The target is bacterial 30S ribosomal protein S23.

Target sequence: MVLSYRDLRVWQESMDFVTDVYKATETFPKNEVFGISAQLRRAVVSIPSNIAEGSARKGRRELINFLHIAKGSLAESTTQLEIAKRLGFLSEESFEKLIEKGETIAKMINSLIRSLNRKEE

Starting binder sequence: SKEELEKAKKNFDKILKKFDAEEILRNHRKFAKMFDDQDFEPVDIEEKAKKFKELLEKLKDAGGDEEENEKIANQLMEILREVAKKR

Co-folded model of the target and the binder:
């Protein structure tokens, strides 16, 4: 069996982003006010998960729908990173690096959606 | 330690008093629009920001109860989704 979504660069970049966020949240206070680490980790995991789910579906329309869901999760994680920065859990430098990775992933998702829309006709 | 926990709660309370929930939600919507050029539903940011800040206060008061924290965090995420809901 072939798991073709693992060959997608956007999936691979999303997995790297998950790793980076997990590492960044390791230094968050464990008894902090609470679950921003867990919510952030959950949000970033949803990105590659939805890419994989969409790729496993048979329809091009279904893949596009899941890619839009992944973009929503990316936007959520971005706002959660901003909240973490404002709370003092995340440095400005770390925030900027993570946001840059997020922007790259968003551009890849958008490019894939555009490609899928052209193939529709 | 308990002393470290109490210090962290006091610091978080100071941050929450300066926390501009309205600015956060406006930034979220702006960021979502930057990633996605679809039309977005109109939204009352002030109303959503009031609820968002109320939920952050509840999260502070939950004191590490993992189940309660998860419920509150899910409600915060739902507000973010409502603010960036596409038509």
């Amino acid at each position: 069996m072939v798991l073709s979504y693992r060959d997608l660069r956007v999936w691979q970049e999303s997995m790297d982003f998950v790793t980076d966020v997990y590492k960044a949240t390791e230094t968050f206070p464990k008894n902090e006010v609470f679950g921003i680490s867990a919510q952030l980790r959950r949000a970033v995991v949803s990105i590659p998960s939805n890419i994989a789910e969409g790729s496993a579906r048979k329809g091009r329309r279904e893949l596009i729908n899941f890619l839009h869901i992944a973009k929503g999760s990316l936007a959520e994680s971005t706002t959660q990173l901003e909240i973490a920065k404002r709370l003092g859990f995340l440095s400005e430098e770390s925030f900027e690096k993570l946001i840059e990775k997020g922007e790259t992933i968003a551009k890849m998702i958008n490019s894939l959606i555009r490609s899928l829309n052209r193939k529709e006709e | 330690s308990k002393e470290e926990l109490e210090k962290a709660k006091k610091n978080f309370d100071k941050i929450l008093k300066k926390f501009d929930a309205e600015e956060i939600l406006r930034n979220h919507r702006k960021f979502a629009k930057m990633f996605d050029d679809q039309d977005f539903e109109p939204v009352d940011i002030e109303e959503k920001a009031k609820k968002f800040k109320e939920l952050l206060e509840k999260l502070k008061d939950a004191g590490g109860d993992e189940e309660e924290n998860e419920k509150i965090a899910n409600q915060l995420m739902e507000i973010l989704r409502e603010v960036a809901k596409k038509r």

All structures and binding effects described here are computational predictions, not measurements.

## Round 1: p.Phe19Ile

Binder Phe19, in a loop, rests against target Ile83. The mutation p.Phe19Ile is predicted to be harmless but of no benefit, so the starting design remains the parent sequence. Ile19 only grazes target Leu87. Binder Ile24 leaves target Glu82, while binder Asn69 gains a hydrogen bond to the backbone of target Val33, which may offset the lost packing.

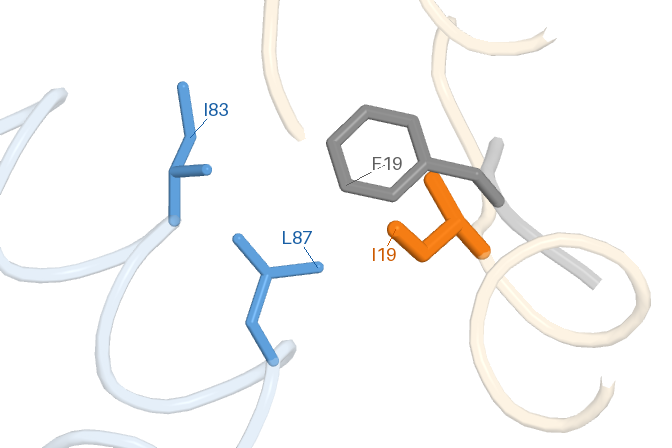
The p.Phe19Ile site, with the old side chain in gray, the new one in orange, and target Ile83 and Leu87 in blue. In every panel, a dashed line is a polar contact in that particular model; the discussion ignores those that don't recur across predictions.

## Round 2: p.His28Met

In binder helix 2, p.His28Met replaces a histidine that lies against target Ala75 and Thr79 and hydrogen-bonds to the latter. The change is predicted to be very harmful and is discarded. The variant cannot be placed reliably on the target. Methionine probably cannot supply the ring's combination of compact packing and a directed hydrogen bond.

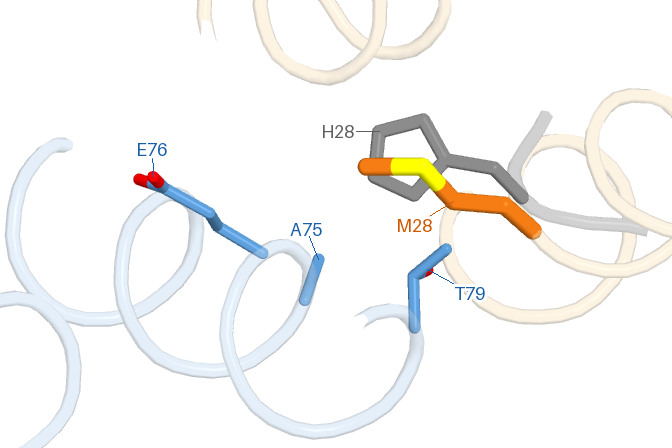
Binder p.His28Met with target Ala75, Glu76 and Thr79.

## Round 3: p.Leu80Ile

Leu80, in binder helix 4, contacts target Thr79. Exchanging it for its isomer, p.Leu80Ile, has a neutral predicted effect, and the parent sequence stands. Ile80 keeps the contact, although binder Ile24 loses target Glu82. The site seems to accept either aliphatic shape.

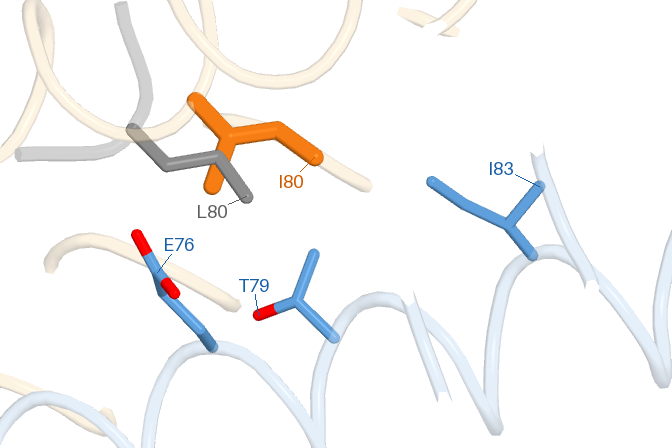
Binder p.Leu80Ile beside target Glu76, Thr79 and Ile83.

## Round 4: p.Arg81Trp

The mutation p.Arg81Trp alters a binder helix 4 residue that lies along target Glu76 and forms a salt bridge with it. It is predicted to be harmful and is not kept. Trp81 has no lasting target contact, suggesting that a neutral aromatic ring cannot replace the charge pair.

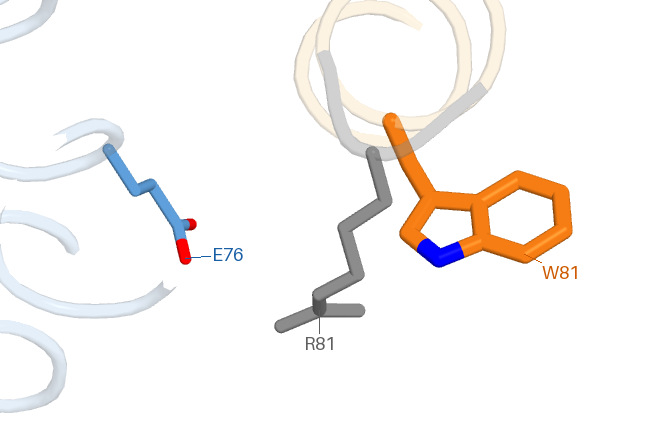
Binder p.Arg81Trp and target Glu76.

## Round 5: p.Leu5His

Leu5, in binder helix 1, has no persistent contact with the target. Predicted binding is essentially unchanged by p.Leu5His, and the parent sequence is retained. Histidine finds no steady partner either, which probably explains why it is harmless.

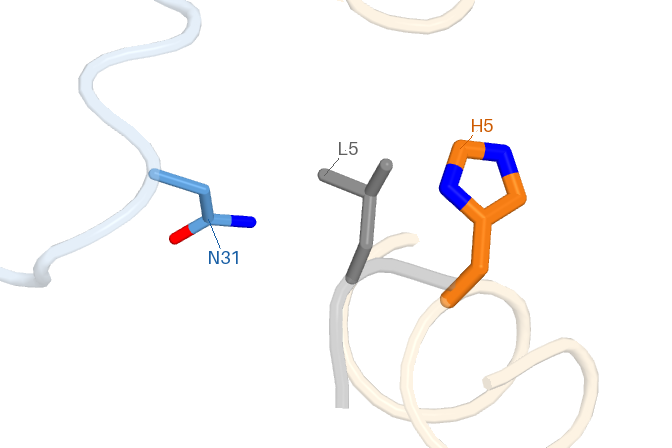
Binder p.Leu5His with target Asn31.

## Round 6: p.Leu5Ala

The same unengaged binder leucine is shortened by p.Leu5Ala. This is predicted to be harmless, with no gain, and leucine stays. Ala5 also remains clear of the target, so side-chain size appears to matter little here.

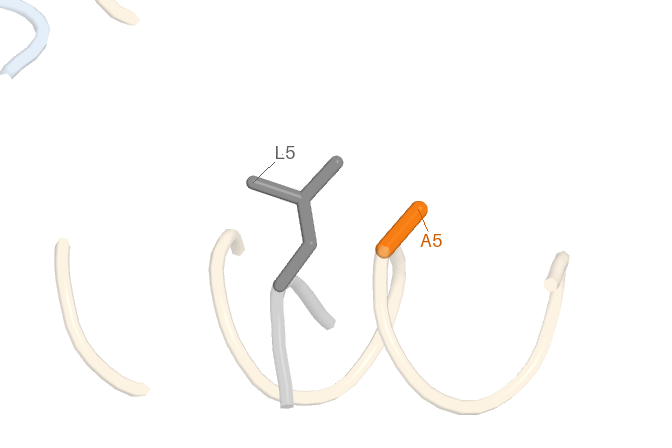
Binder p.Leu5Ala, with the old binder overlaid on the new pose and no target residue near enough to draw.

## Round 7: p.Ile15Asn

Ile15, in binder helix 1, leans on target Leu87, and p.Ile15Asn substitutes a polar residue of similar size. The mutation is predicted to be very helpful and enters the parent sequence. Asn15 still touches target Leu87 and now also hydrogen-bonds to its backbone. The likely advantage is that an amide can satisfy a main-chain polar group, which isoleucine cannot, without giving up the packing.

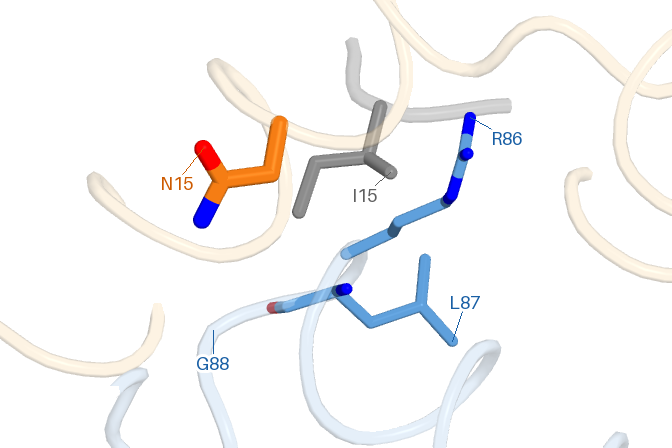
Binder p.Ile15Asn beside target Arg86, Leu87 and Gly88.

## Round 8: p.Phe35Glu

Binder loop residue Phe35 contacts target Lys71, Leu74, Ala75 and Ala106, and its backbone hydrogen-bonds to that lysine. The prediction for p.Phe35Glu is neutral, leaving the parent sequence as it is. Glu35 instead touches and hydrogen-bonds to target Asn110 and forms a salt bridge with target Arg114. Binder His28 gains contact with target Glu76, while binder Asn27 loses its hydrogen bond to target Glu82. The new polar contacts may roughly repay the lost ones.

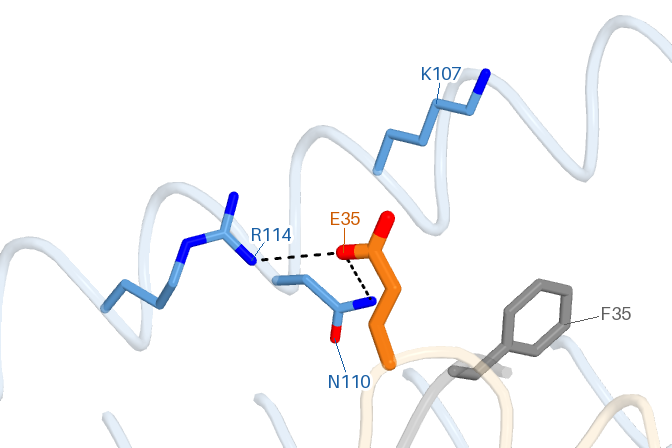
Binder p.Phe35Glu with target Lys107, Asn110 and Arg114, the old binder overlaid on the new pose.

## Round 9: p.Asp20Leu

Asp20, in a binder loop, only brushes target Arg86. Its replacement, p.Asp20Leu, is predicted to be very harmful and is dropped. No dependable bound arrangement emerges, and the faint original contact does not explain so large an effect. Aspartate may support the turn into helix 2, as it often does near helix starts.

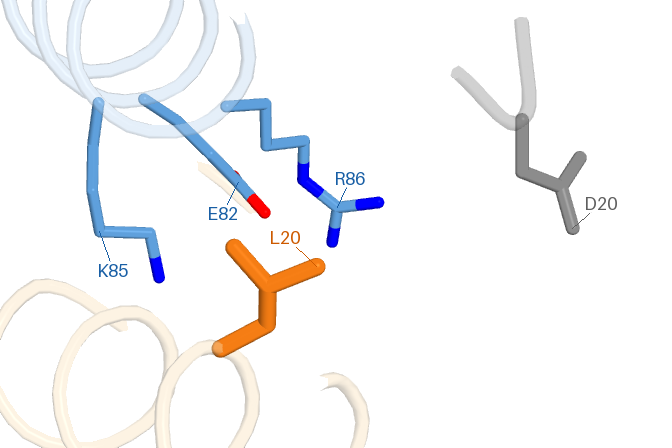
The p.Asp20Leu variant overlaid on the earlier pose, with target Glu82, Lys85 and Arg86.

## Round 10: p.Leu80Lys

With p.Leu80Lys, a positive charge replaces the binder leucine that meets target Thr79. The predicted effect is severely harmful, and the parent sequence keeps leucine. The position of this variant on the target is uncertain. A plausible cause is the cost of burying a charge at a site suited to hydrocarbon.

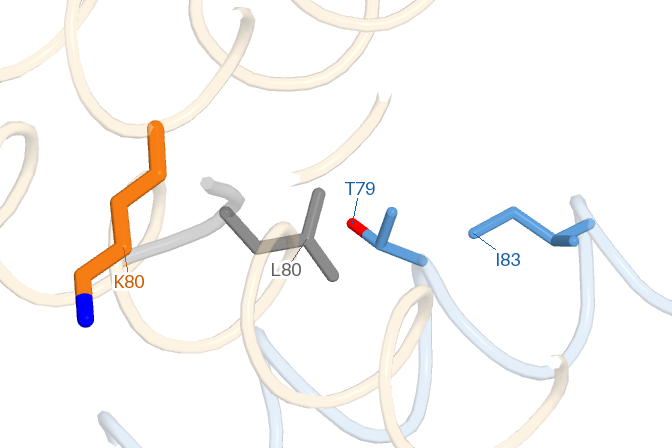
The p.Leu80Lys variant overlaid on the earlier pose, with target Thr79 and Ile83.

## Round 11: p.Phe19Ile

In the parent sequence carrying Asn15, binder Phe19 touches target Ile83, Arg86 and Leu87. Here p.Phe19Ile is predicted to be harmless, though no better, and is not adopted. Ile19 retains the latter two contacts, and binder Leu16, Asn27 and Met34 gain packing against target Leu87, Glu82 and Glu103, respectively. These gains may balance the loss of binder Ile24's contact with target Glu82 and binder Asn74's hydrogen bond to target Gln39.

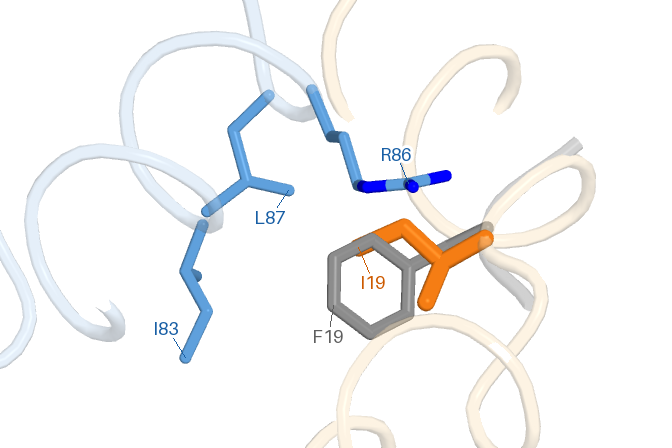
Binder p.Phe19Ile with target Ile83, Arg86 and Leu87.

## Round 12: p.Phe35Gly

The mutation p.Phe35Gly removes the binder loop side chain that lies against target Lys71, Leu74, Ala75 and Ala106. It is predicted to be helpful and is carried forward. Gly35 merely skims target Asn110 and Arg114, but binder Phe31 now reaches target Leu74, Glu103 and Ala106. A smaller, more flexible loop residue probably lets this neighboring ring settle onto the vacated surface.

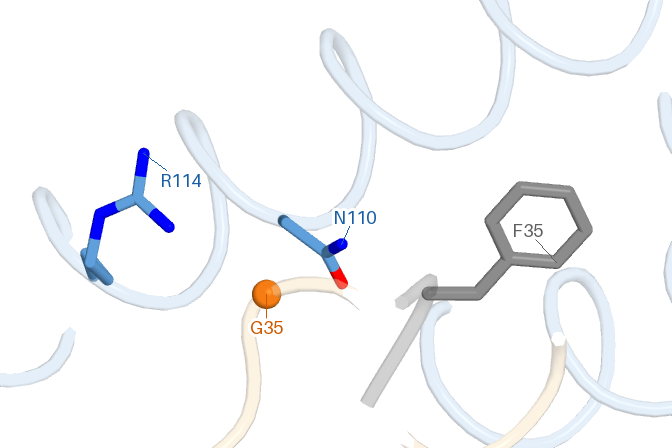
Binder p.Phe35Gly with target Asn110 and Arg114, the old binder overlaid on the new pose.

## Round 13: p.Glu23Lys

Glu23, in binder helix 2, sits against target Arg86 in a salt bridge. Reversing its charge with p.Glu23Lys is predicted to be harmful, so glutamate stays. Lys23 puts a positive charge near the arginine, likely turning attraction into repulsion. Binder Leu5 gains contact with target Val33, but binder Asn27, Phe31 and Lys86 lose interactions with target Glu82, Glu103 and His68, respectively.

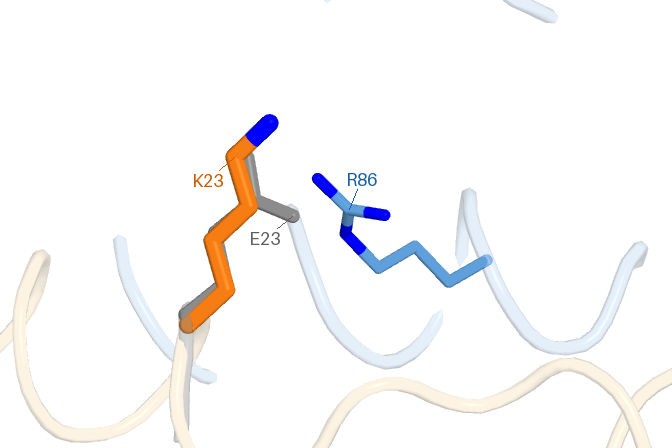
Binder p.Glu23Lys and target Arg86.

## Round 14: p.Arg81Trp

Binder Arg81 still touches and pairs with target Glu76 when p.Arg81Trp is applied to the parent sequence carrying Asn15 and Gly35. The mutation is again predicted to be harmful and is set aside. Trp81 holds no steady contact, and although binder Met77 now touches target Glu76, this apparently does not make up for the salt bridge.

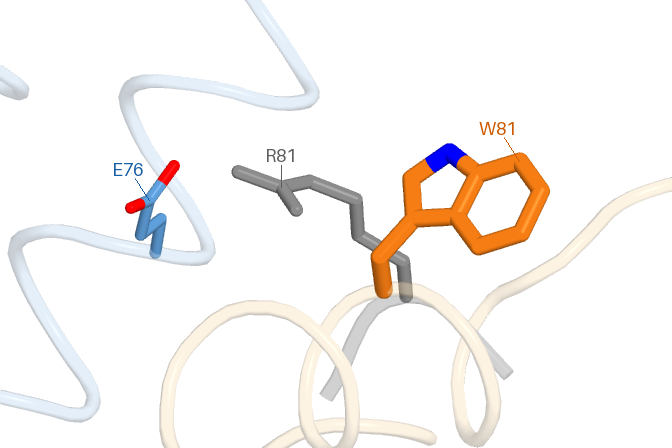
The p.Arg81Trp site with target Glu76.

## Round 15: p.Leu80Gln

The mutation p.Leu80Gln places an uncharged polar group where the binder leucine contacts target Thr79. A strongly harmful effect is predicted, and the parent sequence is unchanged. Gln80 still touches the threonine, but binder Asn27 and Asn74 lose their hydrogen bonds to target Glu82 and Gln39, and binder Glu23 loses its packing against target Arg86. Together with the isoleucine and lysine results, this suggests that position 80 must be nonpolar for the binder to seat well.

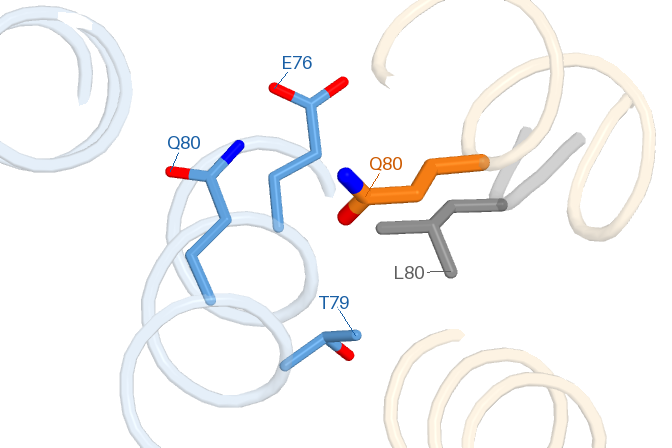
Binder p.Leu80Gln beside target Glu76, Thr79 and Gln80.

## Round 16: p.Gly35Ala

Binder Gly35, in light contact with target Asn110 and Arg114, gains a methyl group through p.Gly35Ala. This is predicted to be harmful, and glycine is retained. The Ala35 backbone hydrogen-bonds to target Lys71 and some contacts form elsewhere, but binder Phe31 withdraws from target Leu74 and Glu103, and binder Asn27 loses its bond to target Glu82. Since phenylalanine, glutamate and alanine all appear less favorable than glycine, the loop may need a shape that side chains hinder.

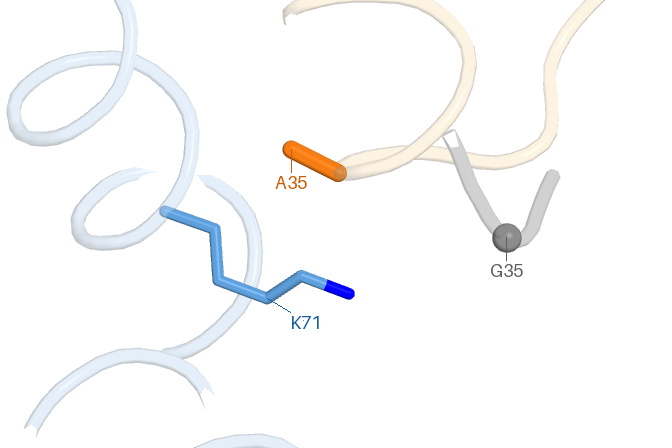
Binder p.Gly35Ala with target Lys71, the old binder overlaid on the new pose.

## Round 17: p.Ala73Trp

Ala73, in binder helix 4, touches target Gln39, and p.Ala73Trp greatly enlarges it. Predicted to be helpful, the mutation joins the parent sequence. Trp73 spreads across target Gly35, Ile36, Gln39 and Ile83 and hydrogen-bonds to the backbone of target Phe34. Binder Phe31, Asn69 and Met77 also gain packing, while binder Asn74 and Lys86 lose hydrogen bonds. The indole probably fills unused space while its NH supplies a polar anchor.

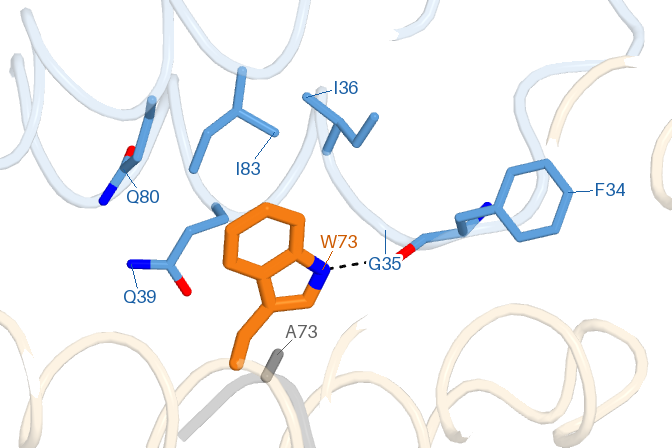
Binder p.Ala73Trp among target Phe34, Gly35, Ile36, Gln39, Gln80 and Ile83.

## Round 18: p.Asn69Val

Asn69, in binder helix 4, hydrogen-bonds to the backbone of target Val33 and rests on target Phe34. The mutation p.Asn69Val is predicted to be harmless, without improving on the parent sequence, and is not kept. Val69 preserves only the packing. Binder Gly64 forms a main-chain hydrogen bond with target Val33, and binder Lys9 and Lys86 engage target Phe34 and His68, respectively, which may compensate.

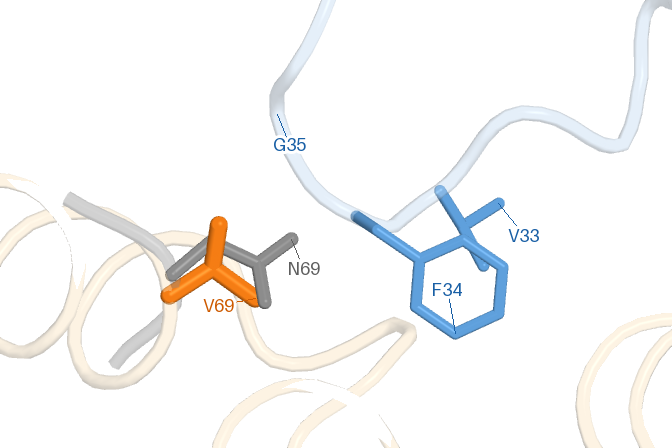
Binder p.Asn69Val with target Val33, Phe34 and Gly35.

## Final design

The best design is that of round 17, which combines p.Ile15Asn, p.Phe35Gly and p.Ala73Trp. It is predicted to bind far better than the starting design, and its interface is modelled with confidence.

Final binder sequence: SKEELEKAKKNFDKNLKKFDAEEILRNHRKFAKMGDDQDFEPVDIEEKAKKFKELLEKLKDAGGDEEENEKIWNQLMEILREVAKKR

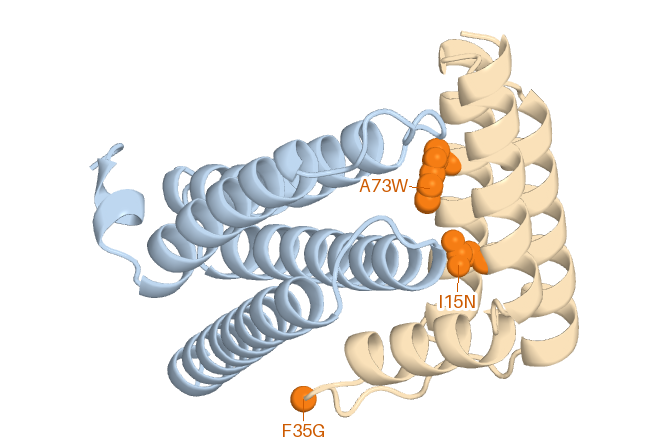
The final complex, with the target in pale blue, the binder in pale orange and side chains that differ from the start as orange spheres.

## What the predictions favor

The modelled interface centers on the target helix spanning Lys71 to Leu87. Against target Thr79, the predictions favor a hydrogen-bonding histidine at binder position 28 and leucine or isoleucine at 80. Binder Phe12, Phe19, Ile24 and Phe52 cover the nonpolar patch around target Ile83 and Leu87, with isoleucine tolerated at 19. Complementary charges are preferred: binder Glu23 for target Arg86, and binder Arg81 for target Glu76, although the latter pair is not among the final model's steady contacts.

Side chains that both pack and hydrogen-bond to the target backbone are favored at binder positions 15 (asparagine) and 73 (tryptophan). Glycine is preferred at binder position 35, apparently because it lets binder Phe31 pack more broadly. Binder positions 5 and 69 tolerate the substitutions tried.

In the binder, the predictions argue against polar or charged residues at 80, methionine at 28, a positive charge at 23, tryptophan at 81, restoring a side chain at 35, and leucine in place of Asp20, even though that aspartate hardly meets the target.